# A nanobody on a Roadblock/LAMTOR2 domain: a walk through the interface

## An aspartate on the first helix

An aspartate stands out in this target site: a negative charge on a helix near the start of the chain, with an arginine right after it and a leucine and an alanine close by. The target is a Roadblock/LAMTOR2 domain-containing protein from Bdelloidea, and the binder is a nanobody, a single antibody domain that makes most of its contacts through three loops, CDR1 to CDR3. All the structures and outcomes here were computed, and no experiment stands behind them.

Target sequence: MAFREVEGLLDRILALENVSGYVCMNPTGVPIRTTFDDEYTTKLVTQLHPFLERIKRTANHIGLKSVNELRLKTQKCEFLIRTDKECSFIVVQRQKKTKIETED

Starting nanobody: EVQLVESGGGLVQPGGSLRLSCTTSTSLSRFILMGWYRQAPGKQRELVASIVSSGYKNYADSMKGRFTISRDNARNTVFLEMNNLTTEDTAVYYCNARASGSTPLPIEYWGQGTQVTVSS

Here is the predicted structure of the unmutated complex.
Amino acid sequence: MAFREVEGLLDRILALENVSGYVCMNPTGVPIRTTFDDEYTTKLVTQLHPFLERIKRTANHIGLKSVNELRLKTQKCEFLIRTDKECSFIVVQRQKKTKIETED
Amino acid sequence: EVQLVESGGGLVQPGGSLRLSCTTSTSLSRFILMGWYRQAPGKQRELVASIVSSGYKNYADSMKGRFTISRDNARNTVFLEMNNLTTEDTAVYYCNARASGSTPLPIEYWGQGTQVTVSS
Repeated sequence: MAFREVEGLLDRILALENVSGYVCMNPTGVPIRTTFDDEYTTKLVTQLHPFLERIKRTANHIGLKSVNELRLKTQKCEFLIRTDKECSFIVVQRQKKTKIETED
Repeated sequence: EVQLVESGGGLVQPGGSLRLSCTTSTSLSRFILMGWYRQAPGKQRELVASIVSSGYKNYADSMKGRFTISRDNARNTVFLEMNNLTTEDTAVYYCNARASGSTPLPIEYWGQGTQVTVSS
């Protein structure tokens, strides 16, 4: 995928859908592009890259060909991880908060 | 601390135009995303337009073609040009800025809002 196309996709993702930020990393787990500071980016890729590799191995072992998407939902946010041939995208989304439920 | 100050709101007739400005107390380069939201009486706050630090612009579907977001980095200002206004555009318009942080939650800043009223 051309560099300009990846940048355009990341810009569109950042602008939409309660997105807090993203990290794009290469297949070896090195961050290519990030909206987070250096410390948090390092924490994310060093923890999530080995985890993603383990998930891919597990999927293959139980008879699945590939892992296209991994979603980690927590109390505060949700991590969507999608793998492409040249990079993995970690997108962080805020949990939906309706103003009706929080009562201004 | 970071401050956002909106200006340019007011009373305008249907079909009219307004230009909103949001001036920040710091360089725009500190923000990954800036945008305009609006809240009409009895409704939830909704996105109008946003602009990414790279210059990519995003618009809510209903504003497409009528509203234009832009920025002037030299003056630390983001603009919303609104054309062909209708009474349905009456709302308080808020400037929003998002900075990168060291947690999965972004650091967000909001202006105080500026009233736009479209009325005969």

Residues are numbered sequentially along each chain as shown. The aspartate is the target's D11, followed by R12, L14 and A15. The rest of the site comprises the loop and strand from E17 to S20, the stretch from R33 to D37, Y40 on a second helix, and a patch of strand and loop around K76, C77, F79, V92 and R94.

In the starting model, the binder's CDR2 covered the first helix: S54 hydrogen-bonded to D11, Y56 lay against D11, R12 and A15, and the side chain of N58 hydrogen-bonded to the backbone of A15. CDR1 added I32, resting on L14. CDR3 reached across to the strands, where R98, G101, P104, P106 and E108 made the main contacts.

## From the helix to Y40

The first mutant carried V52P in CDR2 and P104T in CDR3, and it scored far below the starting design. V52 had only grazed D11, L14 and A15. P104 did more, with its backbone hydrogen-bonded to the target's S20 and its ring against Y40 and C77. The model of the mutant settled on no reliable placement, so there are no new contacts to read. Threonine is more polar than proline and may suit the Y40 and C77 surface less well, but the two replacements were not separated. The starting design stayed the best.

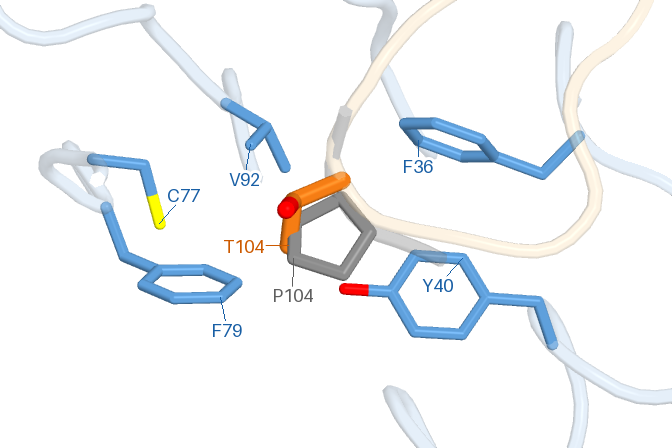
P104T, with the old side chain in gray, the new one in orange and the target's F36, Y40, C77, F79 and V92 in blue. Throughout, dashed lines are the polar contacts of just the one model drawn; the text goes by what most predictions agree on, which may be fewer bonds.

L33D, in CDR1, was next, and its predicted effect was strongly negative. The leucine had sat at the edge of the target's L14 and A15, touching them only lightly, and with aspartate there the binder lost its well-defined position. A likely reason is that a charged side chain is a poor match for two apolar neighbors. The starting design was kept.

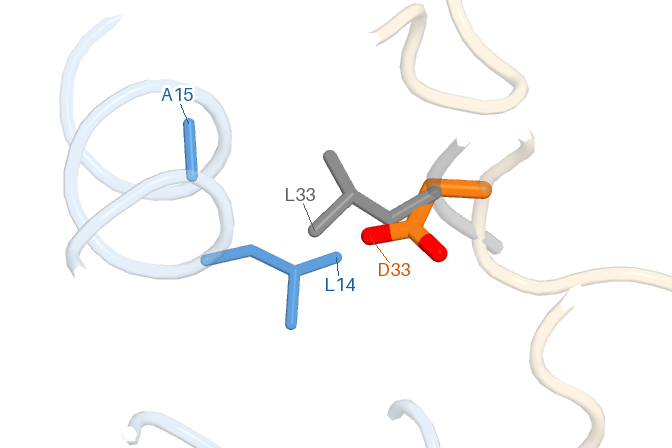
L33D beside the target's L14 and A15.

Another mutant joined S102I and T103V in CDR3, and it too underperformed the starting design in silico by a wide margin. S102 had lightly touched D37 and Y40 of the target, and T103 had lightly touched F36 and Y40. Neither new side chain could be placed dependably. Isoleucine may be too greasy a neighbor for the charged D37, though the pair leaves open which replacement mattered. Neither was carried forward.

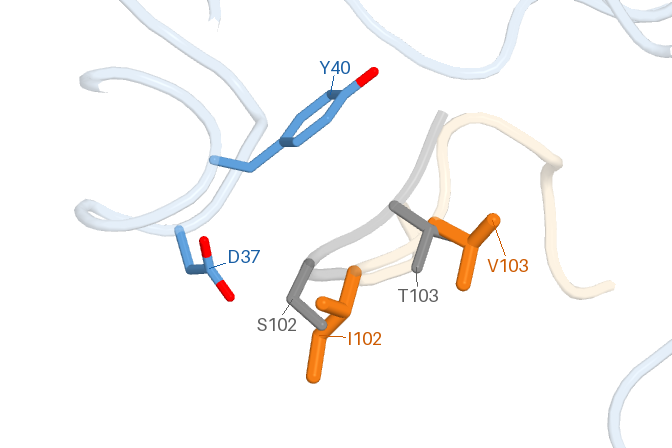
S102I and T103V near the target's D37 and Y40.

S54W tested the CDR2 residue facing D11, and the mutant was a far poorer predicted binder. The small serine had hydrogen-bonded to D11; the tryptophan model gave no trustworthy arrangement at all. Sheer size is the simplest explanation, since tryptophan is much the bulkier of the two. S54 remained.

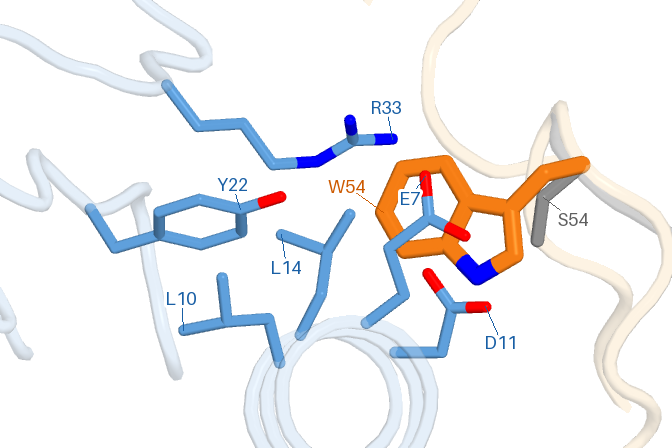
S54W laid onto the earlier design's pose, with the target's E7, L10, D11, L14, Y22 and R33.

S50I, also in CDR2, scored level with the best design so far. Serine had brushed against the target's A15, and isoleucine did the same. The extra apolar bulk apparently earned no firmer contact. With nothing gained, S50 was retained.

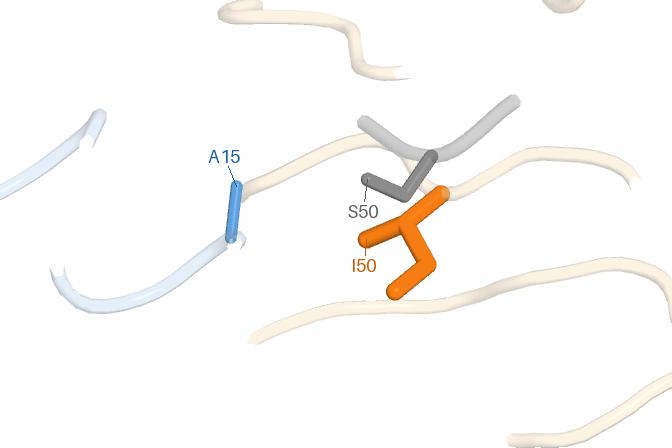
S50I beside the target's A15.

## CDR3 along T34 to F36 and at K76

The mutant combining I32V in CDR1 with S100R in CDR3 outperformed the starting design in silico, and both replacements were carried forward. V32 still rested on the target's L14. S100 had only skimmed T35 and F36, whereas the side chain of R100 hydrogen-bonded to the backbone of T34 and lay along T35 and F36. Elsewhere, the side chain of R98 gained a hydrogen bond to the backbone of S20, while N58 lost its own to the backbone of A15. Arginine's long, polar side chain probably helped, but I32V was never tested alone.

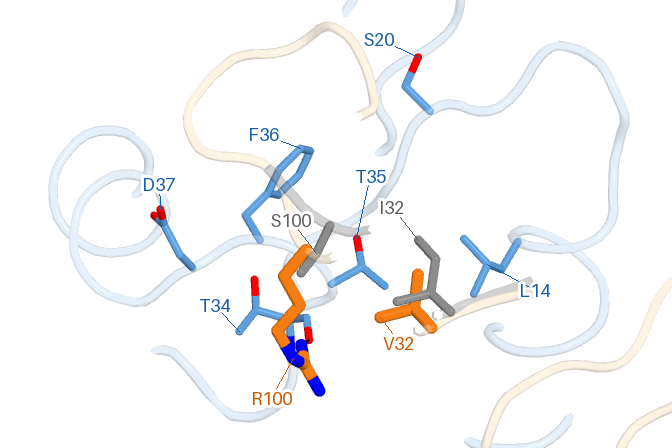
S100R and I32V with the target's L14, S20, T34, T35, F36 and D37.

To this new best design, the next mutant added T103S and L105F, and it was a better predicted binder again. S103 kept the light touch on the target's F36 and Y40 that T103 had made. L105 had scarcely met K76, while F105 lay firmly against it. An aromatic ring offers a broad face to a lysine side chain, which may be the reason, although the pair was not split. Both replacements were carried forward.

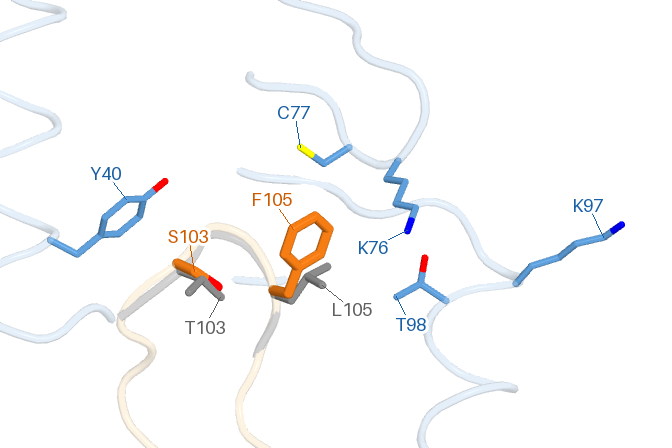
L105F and T103S with the target's Y40, K76, C77, K97 and T98.

R98N and F105Y came together, and this mutant scored below the best design so far. Y105 kept F105's contact with K76. R98, however, had used its side chain to hydrogen-bond to the target's backbone at V19 and S20, and N98 held no lasting contact. Asparagine is shorter and uncharged, so it may simply fail to reach. R100 also lost its contact with F36. R98 and F105 both stayed.

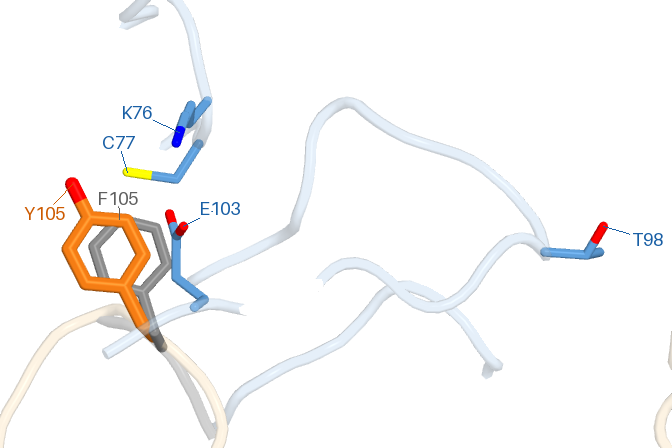
F105Y with the target's K76, C77, T98 and E103.

## CDR2 at A15, and the loop edges

S50N returned to the position beside A15, and the predicted effect was positive. Where serine had only grazed A15, asparagine lay against it, and its side chain hydrogen-bonded to the A15 backbone. Its longer polar side chain plausibly accounts for the gain, which here rests on a single replacement. N50 was carried forward.

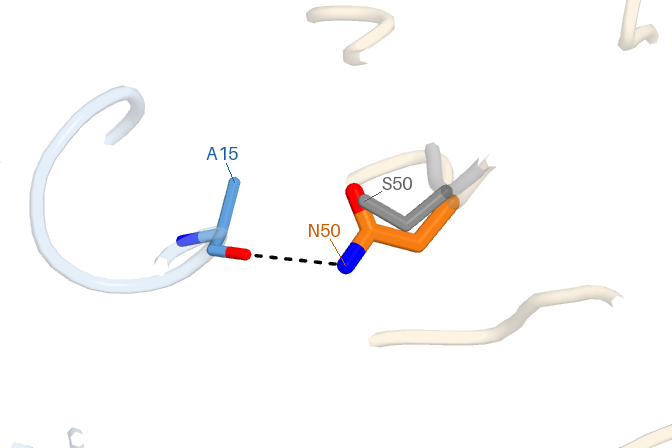
S50N beside the target's A15.

K57T in CDR2 and I107P in CDR3 left the predicted ranking essentially unchanged. Neither residue had a lasting contact with the target before or after. Around them, P106 gained contact with F36, while R100 let go of T35 and F36. These shifts may have offset each other. The best design so far was kept.

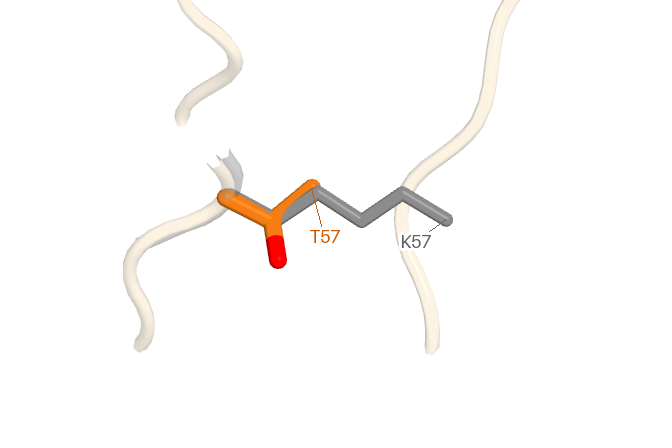
K57T, with no target residue close enough to be drawn.

K57T alone also matched the best design so far. Neither lysine nor threonine met the target, which fits a flat result, and K57 stayed.

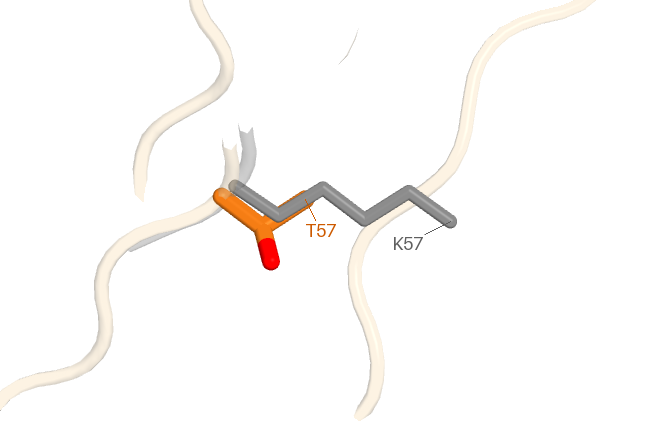
K57T as a single replacement, with no target residue close enough to be drawn.

R30K in CDR1, paired with I107P, made no real difference either. Both positions lacked lasting target contacts throughout. P106 again touched F36, as in the other mutant with I107P, but the prediction gave that contact no visible reward. Neither replacement was adopted.

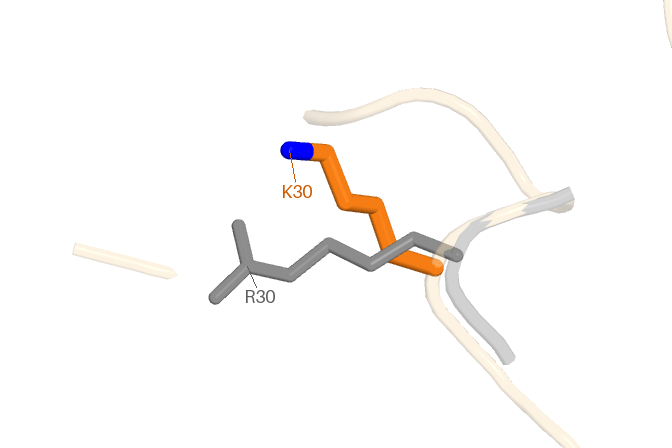
R30K, with no target residue close enough to be drawn.

N50V and S54H together made a poorer predicted binder than the best design so far. V50 still lay against the target's A15 but lost the side-chain hydrogen bond to its backbone, since valine has no polar group to offer. H54 gave up D11 and instead hydrogen-bonded to R33 and rested on it. Further off, the binder lost L47's contact with E17, N58's contact with A15 and R98's hydrogen bond to the S20 backbone. The two replacements cannot be told apart, and N50 and S54 stayed.

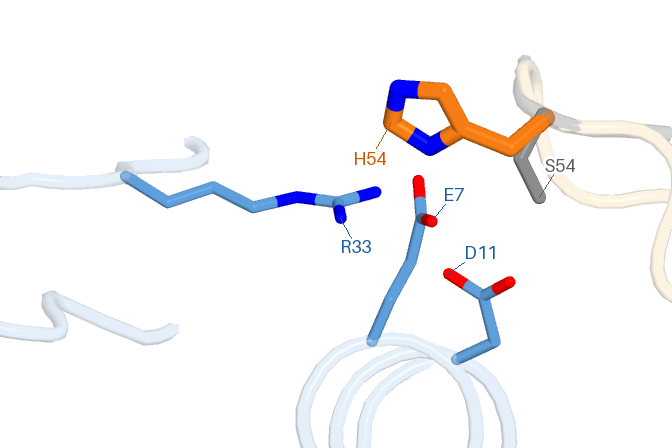
S54H with the target's E7, D11 and R33.

R30K with K57T was on a par with the best design so far. Neither side chain, old or new, met the target, and both replacements preserved or removed charge away from any steady contact. The design was left as it was.

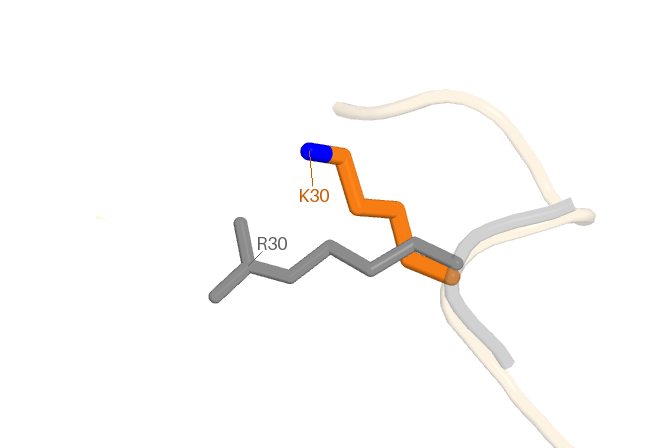
R30K, with no target residue close enough to be drawn, in the mutant that also carried K57T.

## The helix face and D37

L33P and N50Y produced a mutant that ranked far below the best design so far. L33 had lightly touched L14 and A15, and N50 had its side-chain hydrogen bond to the A15 backbone. The model found no dependable position for either newcomer. Tyrosine is much larger than asparagine and may crowd A15, but proline at 33 could equally be to blame. L33 and N50 were kept.

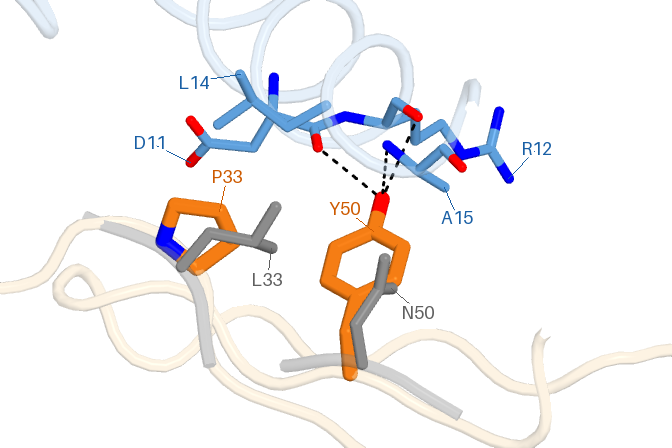
N50Y and L33P with the target's D11, R12, L14 and A15.

S102T and S103N neither helped nor hurt in the prediction. T102 rested more firmly on the target's D37 than S102 had, N103 still skimmed F36 and Y40, and the backbone of G101 gained a hydrogen bond with that of T35. The contacts do not explain why these additions brought no benefit. Both serines stayed.

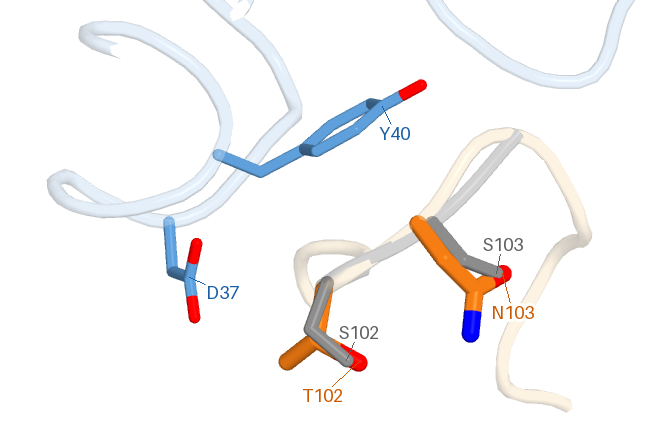
S102T and S103N with the target's D37 and Y40.

Y56D and S102E together had a strongly negative predicted effect. Y56 had spread over D11, R12 and A15, while S102 had lightly touched D37 and Y40. The binder's placement became unreliable. Each replacement put a negative charge near a target aspartate, so repulsion is a reasonable inference, with the shares of the two unknown. Y56 and S102 remained.

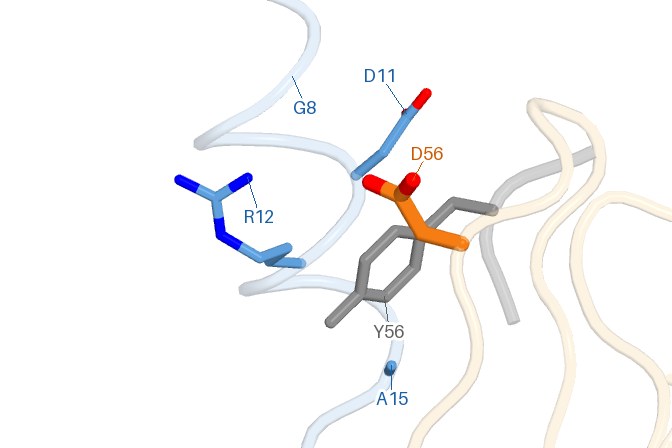
Y56D with the target's G8, D11, R12 and A15.

S54L and G101R made a mutant that underperformed the best design so far by a large margin. S54 had hydrogen-bonded to D11, and G101 had paired with D37, backbone to backbone. Neither contact could be traced in the mutant, whose pose was too uncertain. Leucine's side chain cannot hydrogen-bond to D11, which may have contributed, but G101R was not tested separately. Neither was adopted.

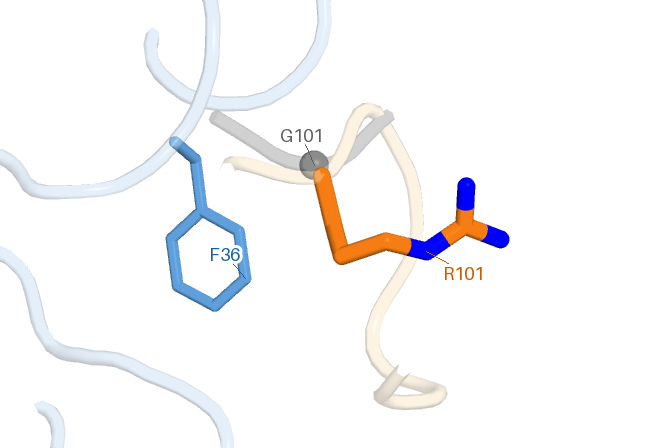
G101R near the target's F36.

## The assembled interface

The best design overall was the one completed by S50N. It carries I32V, S50N, S100R, T103S and L105F, and it ranked far above the starting design in silico, with moderate confidence in its modelled interface.

Final nanobody: EVQLVESGGGLVQPGGSLRLSCTTSTSLSRFVLMGWYRQAPGKQRELVANIVSSGYKNYADSMKGRFTISRDNARNTVFLEMNNLTTEDTAVYYCNARARGSSPFPIEYWGQGTQVTVSS

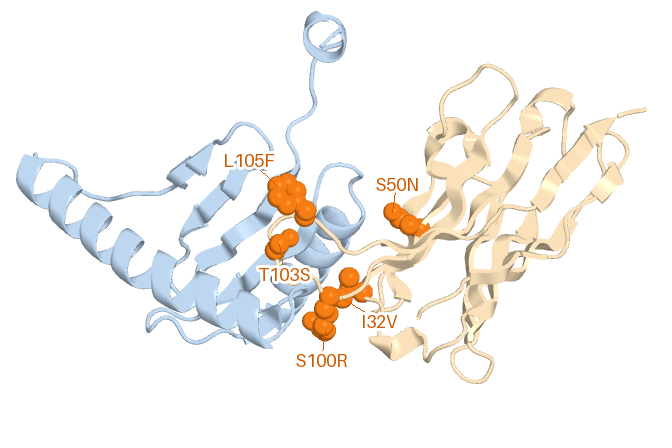
The whole final complex, with the target in pale blue, the binder in pale orange and the side chains that differ from the start as orange spheres.

## What this target wants from a binder

On the first helix, the predictions favor a small polar residue at binder position 54, facing D11. Tryptophan there fared far worse by itself, and histidine and leucine appeared only in mutants that lost ground. At 50, asparagine is favored for its side-chain hydrogen bond to the A15 backbone; isoleucine merely equaled serine, and valine and tyrosine came in losing pairs. Y56 covers D11, R12 and A15, and an acidic replacement there looks unwise, though it was tested only alongside S102E. Leucine at 33 is worth keeping, most clearly over aspartate.

Across the strands, the predictions favor long, polar, positively charged side chains at 98 and 100, which reach the backbone at V19, S20 and T34. P104 belongs against Y40, C77 and F79, and an aromatic residue at 105 suits K76. For 98, 100, 104 and 105 the evidence comes from paired replacements, so it is suggestive only. Near D37, position 102 tolerated threonine, while isoleucine and glutamate appeared in mutants that fell far behind. Glycine at 101 is the safer choice, again on paired evidence.

Positions 30, 57 and 107 have no steady contact with the target, and the changes tried there hardly moved the prediction. Effort is better spent on residues that meet the target, matching polar groups to its exposed backbone and keeping negative charge away from D11 and D37.